Interviewer: The target is a CopG family ribbon-helix-helix protein from Akkermansia.

Its sequence is: MRPIDKENTATISLQIRFTKKQIEEIDETAEQFEMSRSEIIRLSCSSGLVALKKLTPEGLKKAVSRLLTEE

The starting minibinder is: SKKEKELEEGIESIVELAKNGEDDEEIFEAVLKVIAEFAKSKKEMEEIIEKLKEKAIKSKNARLFFVALFLQRFLSS

Modelled complex:
């Protein structure tokens, strides 16, 4: 009988469906960076959440567009 | 050219920051700063992002790769 880890565990499982093309891209990236499928998925999720927090779609587009506009 | 060398130094600074791998927010901020300072057009911005993707692949840094990829997606929409 295994002890059940509490809220500080890193081992929470989820079931998520991916399309065939998504898995192919994940596996290709995993091979390219010498990481496992799981590692790529987890890193992509953590980076994506930071991106959403940092890069609001409308705000970022406006700010970058202004900086790139010629005077 | 001198401007190209200054840009390459900025890109290498981003690569060095990403090697420490501690904070995606810092990497995002560094990339945006280089784009804001050196890119004069959407094309130049896209070129910087592509160069960062190439550097991430060569340095085996997936975190930098994802930063560049997410930025590319947001700016292409």
């Amino acid at each position: 009988m295994r002890p059940i880890d509490k809220e500080n565990t890193a081992t929470i499982s989820l079931q998520i469906r991916f399309t065939k093309k998504q898995i192919e891209e994940i596996d290709e990236t995993a091979e390219q960076f010498e990481m496992s499928r799981s590692e790529i998925i987890r890193l992509s999720c953590s980076s994506g959440l930071v991106a959403l927090k940092k890069l609001t779609p409308e705000g970022l587009k406006k700010a970058v567009s202004r900086l790139l506009t010629e005077e | 050219s001198k401007k190209e060398k200054e840009l390459e130094e900025g890109i290498e600074s981003i690569v060095e920051l990403a090697k420490n791998g501690e904070d995606d927010e810092e990497i995002f901020e560094a990339v945006l700063k280089v784009i804001a300072e050196f890119a004069k057009s959407k094309k130049e911005m896209e070129e910087i992002i592509e160069k960062l993707k190439e550097k991430a692949i060569k340095s085996k840094n997936a975190r930098l790769f994802f930063v560049a990829l997410f930025l590319q997606r947001f700016l292409s929409s």

Designer: Every structure and change in binding here comes from prediction, not measurement.

Interviewer: The first trial makes the binder swaps A39I, I57L and S77W. A39 grazes target L67 and L68, I57 rests on target Q32, and S77 has no lasting contact. What's the binding outcome?

Designer: A predicted reduction, so the starting design remains the incumbent, our best so far. No reliable bound structure emerges to show which swap is responsible.

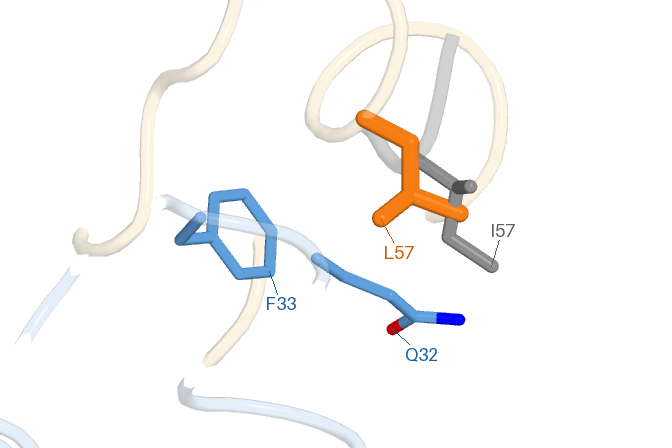
I57L beside target Q32 and F33, with the old side chain gray, the new one orange and target residues blue. These views use one predicted model apiece and draw its polar contacts as dashes; the text goes by what most predictions agree on, which may be fewer bonds.

Interviewer: Binder E25 brushes target V50 and K54, K40 brushes target L68 and E70, and A62 sits against target F33. With E25A, K40E and A62G as the only differences, would binding remain the same?

Designer: No, it is predicted to fall sharply, with no dependable pose. Glycine may loosen the binder's fourth helix and remove packing against target F33, but the charge changes could also matter.

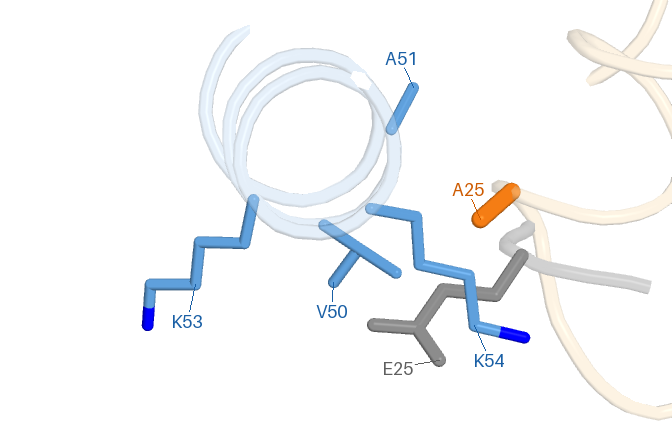
E25A near target V50, A51, K53 and K54.

Interviewer: Can K42A, K60R and F74S be regarded as beneficial? Binder K42 has no regular partner, K60 forms a salt bridge from a loop to target E34, and F74 leans on target L55.

Designer: No, they are predicted to be detrimental. The new arrangement is uncertain, though a small polar serine would plausibly cover that leucine poorly.

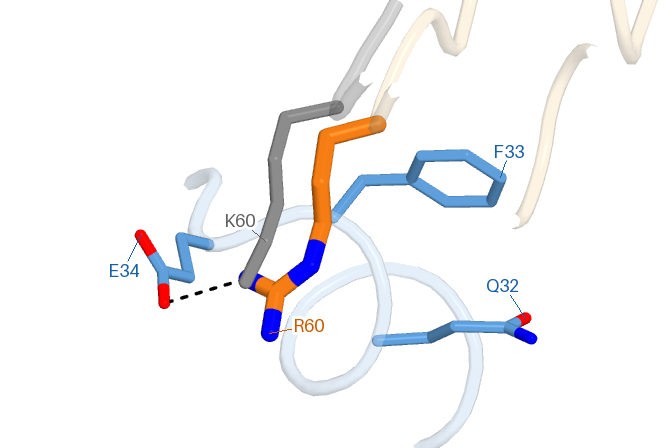
K60R with target Q32, F33 and E34.

Interviewer: K60I and F74R change those same partners of target E34 and L55, while L75F replaces a leucine that skims target L60. What happens to binding?

Designer: It drops in the prediction, leaving no trustworthy pose. Isoleucine cannot form the salt bridge, and arginine brings charge to a hydrophobic patch, so either could contribute.

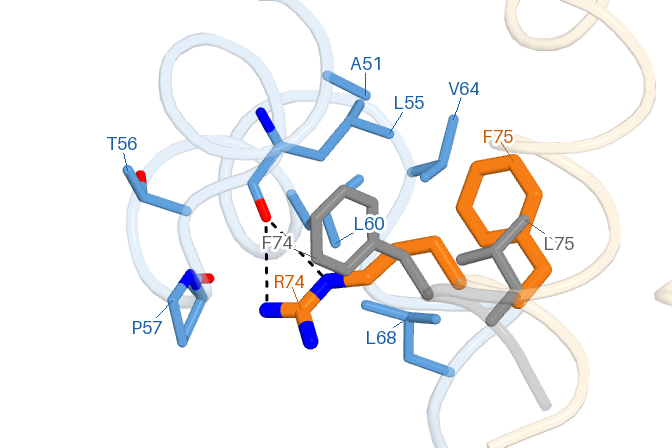
F74R and L75F near target residues including L55, L60 and V64.

Interviewer: Binder D24 hydrogen-bonds to target S47 and touches V50, I35 grazes target L68, and K60 pairs with target E34. Would binding stay the same with D24V, I35V and K60R?

Designer: Yes, about the same, by prediction. V24 keeps the packing without the hydrogen bond, V35 loses its light contact, and R60 retains the salt bridge. That hydrogen bond seems dispensable, but the incumbent stays.

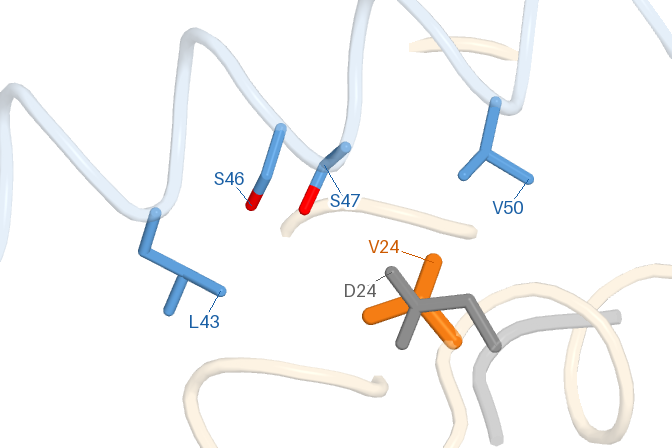
D24V beside target L43, S46, S47 and V50.

Interviewer: Do K60R, A62F and R63H help engage the target? The old residues meet target E34, F33 and L43, respectively.

Designer: No, predicted binding weakens, and the binder cannot be placed reliably. Since K60R appears tolerated in the previous trial, suspicion falls on the bulky ring at 62 or the shorter side chain at 63.

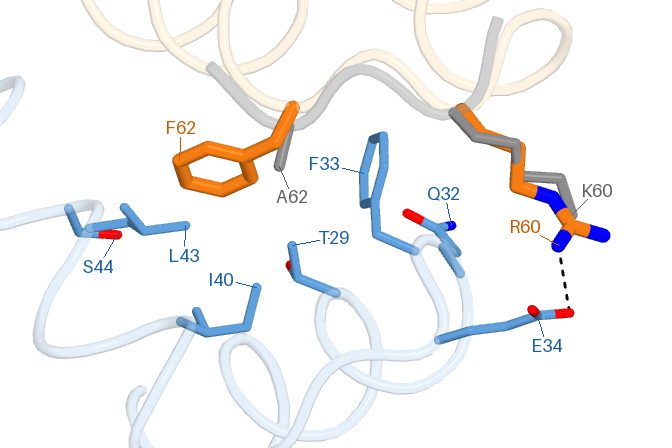
A62F and K60R among target residues including F33, E34 and L43.

Interviewer: What comes of I57F and F66L? Binder I57 lies against target Q32, while F66, in the fourth helix, nestles among target I40, L43 and S44.

Designer: A reduction in computed binding, without a clear pose. Leucine may fill that site less completely than an aromatic ring, although I57F could share the blame.

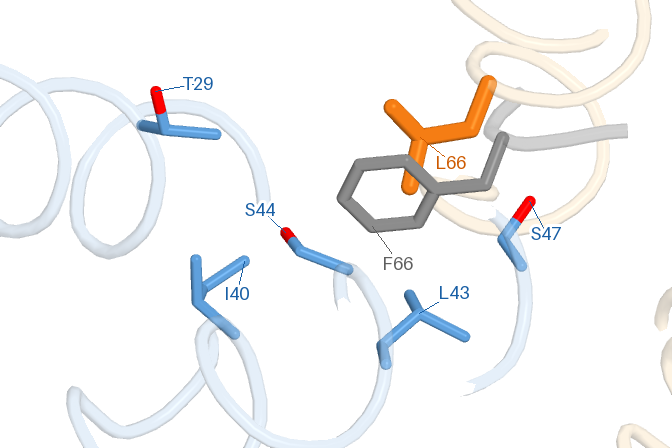
F66L with target T29, I40, L43, S44 and S47.

Interviewer: F66Y alters that same ring, and F65L replaces its neighbor, which contacts target F33. Would binding be unchanged with this pair?

Designer: No, a large decrease is predicted, and the new contacts are unresolved. Burying a hydroxyl among hydrophobic residues may be costly, as may losing the aromatic contact at 65.

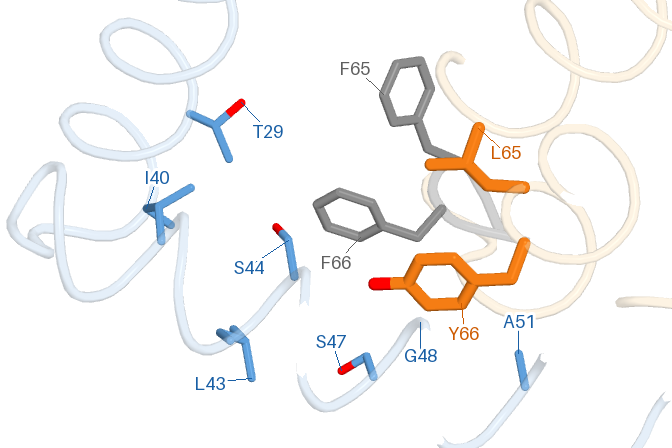
F66Y and F65L near target residues including T29, I40, L43 and S44.

Interviewer: Are D24L, I57K and F74Y beneficial? Binder D24 meets target S47 and V50, I57 meets target Q32, and F74 meets target L55.

Designer: Yes, predicted binding improves, and this becomes the incumbent. L24 lies against target S46 and V50, Y74 spans target L55 and L60, and K57 only brushes target Q32 and F33. Binder A62 also gains target M35, and F66 gains target T29. Broader hydrophobic coverage is a plausible reason, but no single swap can take the credit.

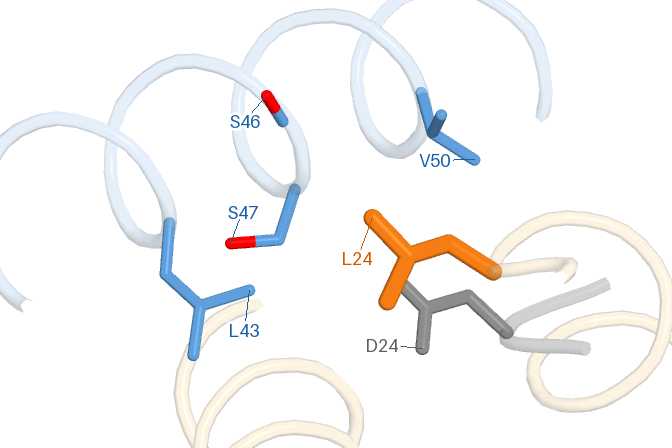
D24L beside target L43, S46, S47 and V50.

Interviewer: Binder K42 now skims target L67, A62 contacts target F33 and M35, and F66 contacts target T29, I40, L43 and S44. What's the outcome of K42E, A62L and F66Y?

Designer: A steep predicted loss, with no credible pose. Both trials containing F66Y fare very badly, suggesting the hydroxyl is unwelcome, though neither isolates it. Leucine could also crowd position 62.

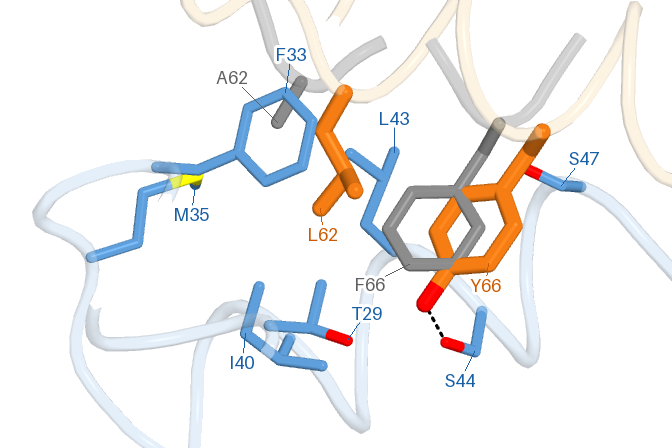
F66Y and A62L among target residues including F33, M35, I40 and L43.

Interviewer: Would binding hold steady with F28Y, E29D and L69K? In the binder's second helix, F28 rests on target V50, A51 and K54, and E29 salt-bridges that lysine. Binder L69 has no persistent contact.

Designer: No, it is expected to increase, and all three swaps carry forward. Y28 still rests on target V50 and A51 and adds hydrogen bonds to target S47, including its backbone. D29 keeps the salt bridge, and K69 has no steady partner here. The hydroxyl finding a polar partner may explain the gain, though it isn't tested alone.

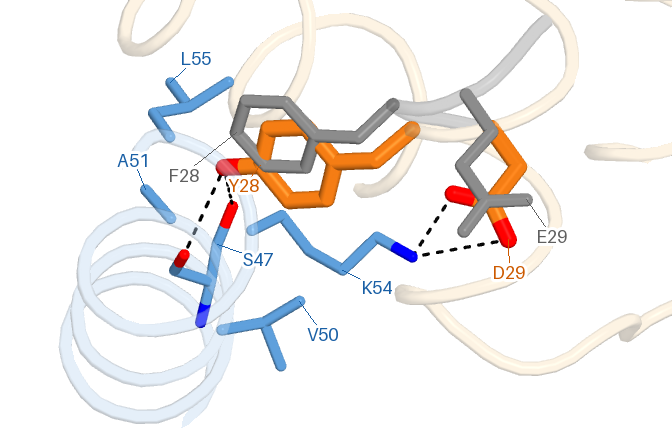
F28Y and E29D with target S47, V50, A51, K54 and L55.

Interviewer: Binder S59 makes no stable contact, V67 grazes target S47, and L75 presses on target L60. Can S59V, V67A and L75V be considered helpful?

Designer: Yes, they are beneficial in the prediction and join the incumbent. V59 stays out of contact, A67 still grazes target S47, and V75 lets go of target L60. These contacts don't explain the improvement.

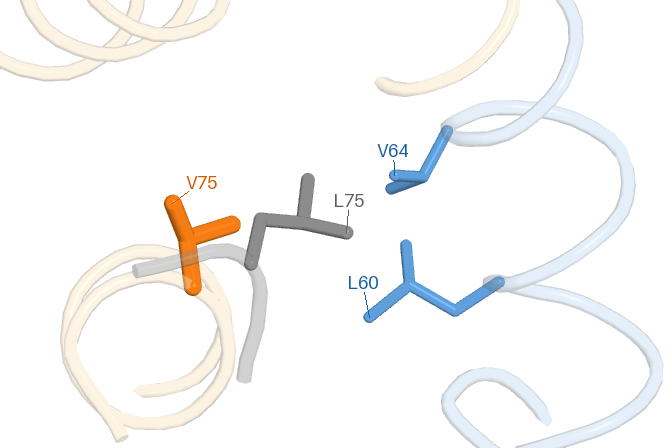
L75V near target L60 and V64.

Interviewer: What do K5R, R63D and F65Y do to binding? Binder K5 is off the interface, R63 leans on target L43, and F65 on target F33.

Designer: No meaningful shift is predicted, so the incumbent stands. D63 only skims target L43, while Y65 reaches target T29 as well as F33. The effects may be small or may cancel.

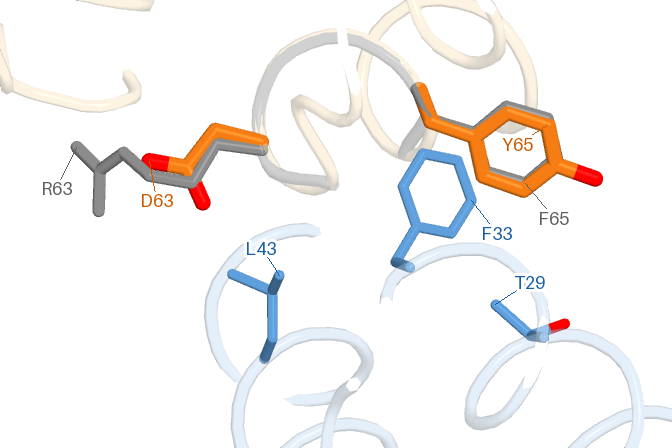
F65Y and R63D with target T29, F33 and L43.

Interviewer: Binder A36 currently lacks a steady partner, K57 rests on target Q32, and A62 on target F33 and M35. Would A36D, K57Y and A62V leave binding as it is?

Designer: No, modelled binding decreases. D36 reaches target A63, Y57 adds target F33, and V62 adds target L43. However, binder F66 loses target T29 and I40 while picking up S47. The larger residue at 62 may push that ring out of place, outweighing the added contacts.

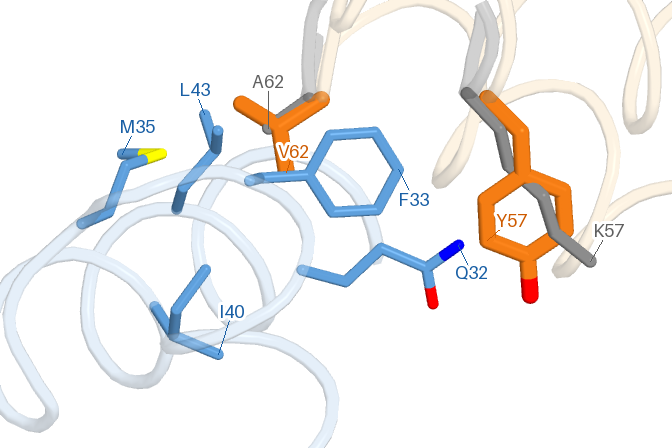
A62V and K57Y beside target Q32, F33, M35, I40 and L43.

Interviewer: Is there a benefit from S13A and F65Y? Binder S13 sits outside the interface in the first helix, and F65 touches target F33.

Designer: No, they are predicted to be inconsequential and aren't kept. A13 makes no lasting contact, and Y65 retains target F33. Either aromatic ring seems acceptable there.

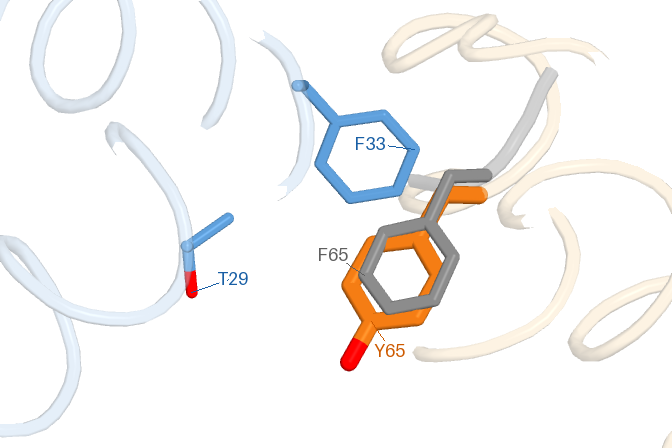
F65Y with target T29 and F33.

Interviewer: What's the outcome of E22G, K53M and L71I? Binder E22 and K53 have no regular target contacts, and L71 lies against target L55.

Designer: Essentially no change in computed binding, so the incumbent remains. G22 and M53 stay uninvolved, and I71 keeps target L55. Elsewhere, binder L24 gains target L43 and L32 gains target L60, but binder K69 loses a salt bridge that it makes to target E25 in the incumbent. These changes may offset each other.

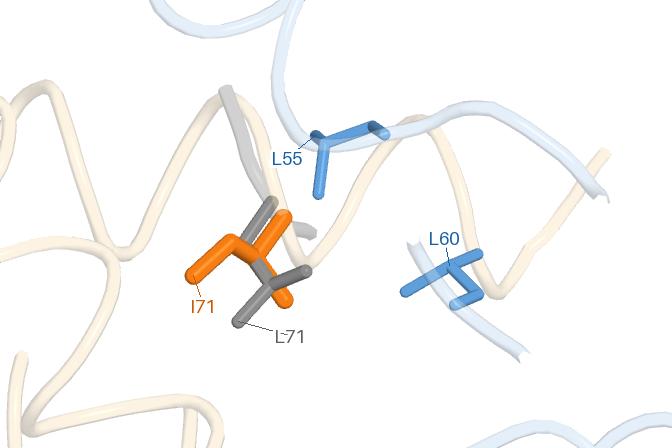
L71I beside target L55 and L60.

Interviewer: Suppose L71I, at that contact with target L55, comes with K3R, which replaces a first-helix lysine outside the interface. Would binding remain the same?

Designer: No, it is predicted to rise, and both swaps are kept. R3 has no steady contact, I71 holds target L55, and binder L32 again gains target L60, now without the loss of K69's salt bridge. Isoleucine may improve the neighboring packing, but a contribution from K3R can't be excluded.

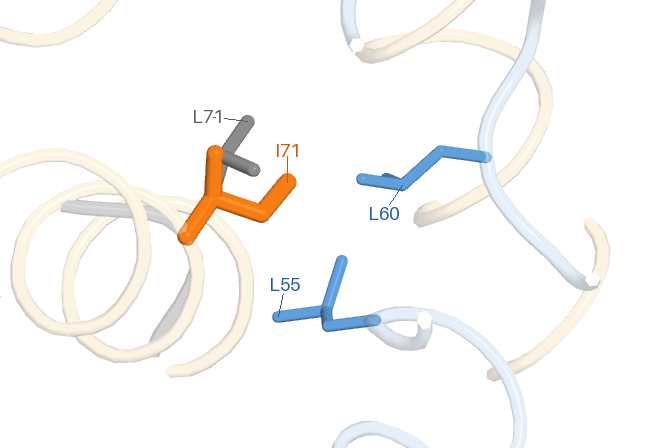
L71I with target L55 and L60.

Interviewer: Which design is best overall?

Designer: This incumbent, which carries K3R, D24L, F28Y, E29D, I57K, S59V, V67A, L69K, L71I, F74Y and L75V. Its predicted binding is far better than the starting design's, and its interface is modelled with confidence.

Its sequence is: SKREKELEEGIESIVELAKNGEDLEEIYDAVLKVIAEFAKSKKEMEEIIEKLKEKAKKVKNARLFFAAKFIQRYVSS

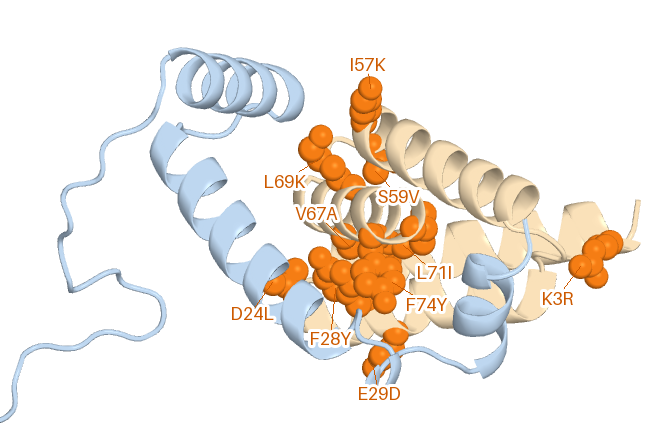
The whole final complex, with the target pale blue, the binder pale orange and side chains that differ from the start as orange spheres.

Interviewer: What does this target want from a binder?

Designer: The predictions favor a hydrophobic face built mainly from the binder's second and fourth helices. Phenylalanine at 66 fits among target T29, I40, L43 and S44, with a small alanine at 62 against target F33 and M35, and either phenylalanine or tyrosine at 65. Binder F70, never swapped, covers target S47, G48 and A51.

Further along, they favor leucine at 24 and tyrosine at 28 over target V50, with the tyrosine hydrogen-bonded to target S47. Binder L32, I71 and Y74 supply nonpolar surface for the patch around target L55 and L60. Complementary charges border this face: binder E25, D29, K42, K60 and K69 pair with target K53, K54, E71, E34 and E25, respectively.

The predictions disfavor glycine or larger residues at 62, leucine or tyrosine at 66, and serine or arginine at 74. Because every trial combines swaps, these preferences are inferences, and the best supported is to preserve binder A62 and F66.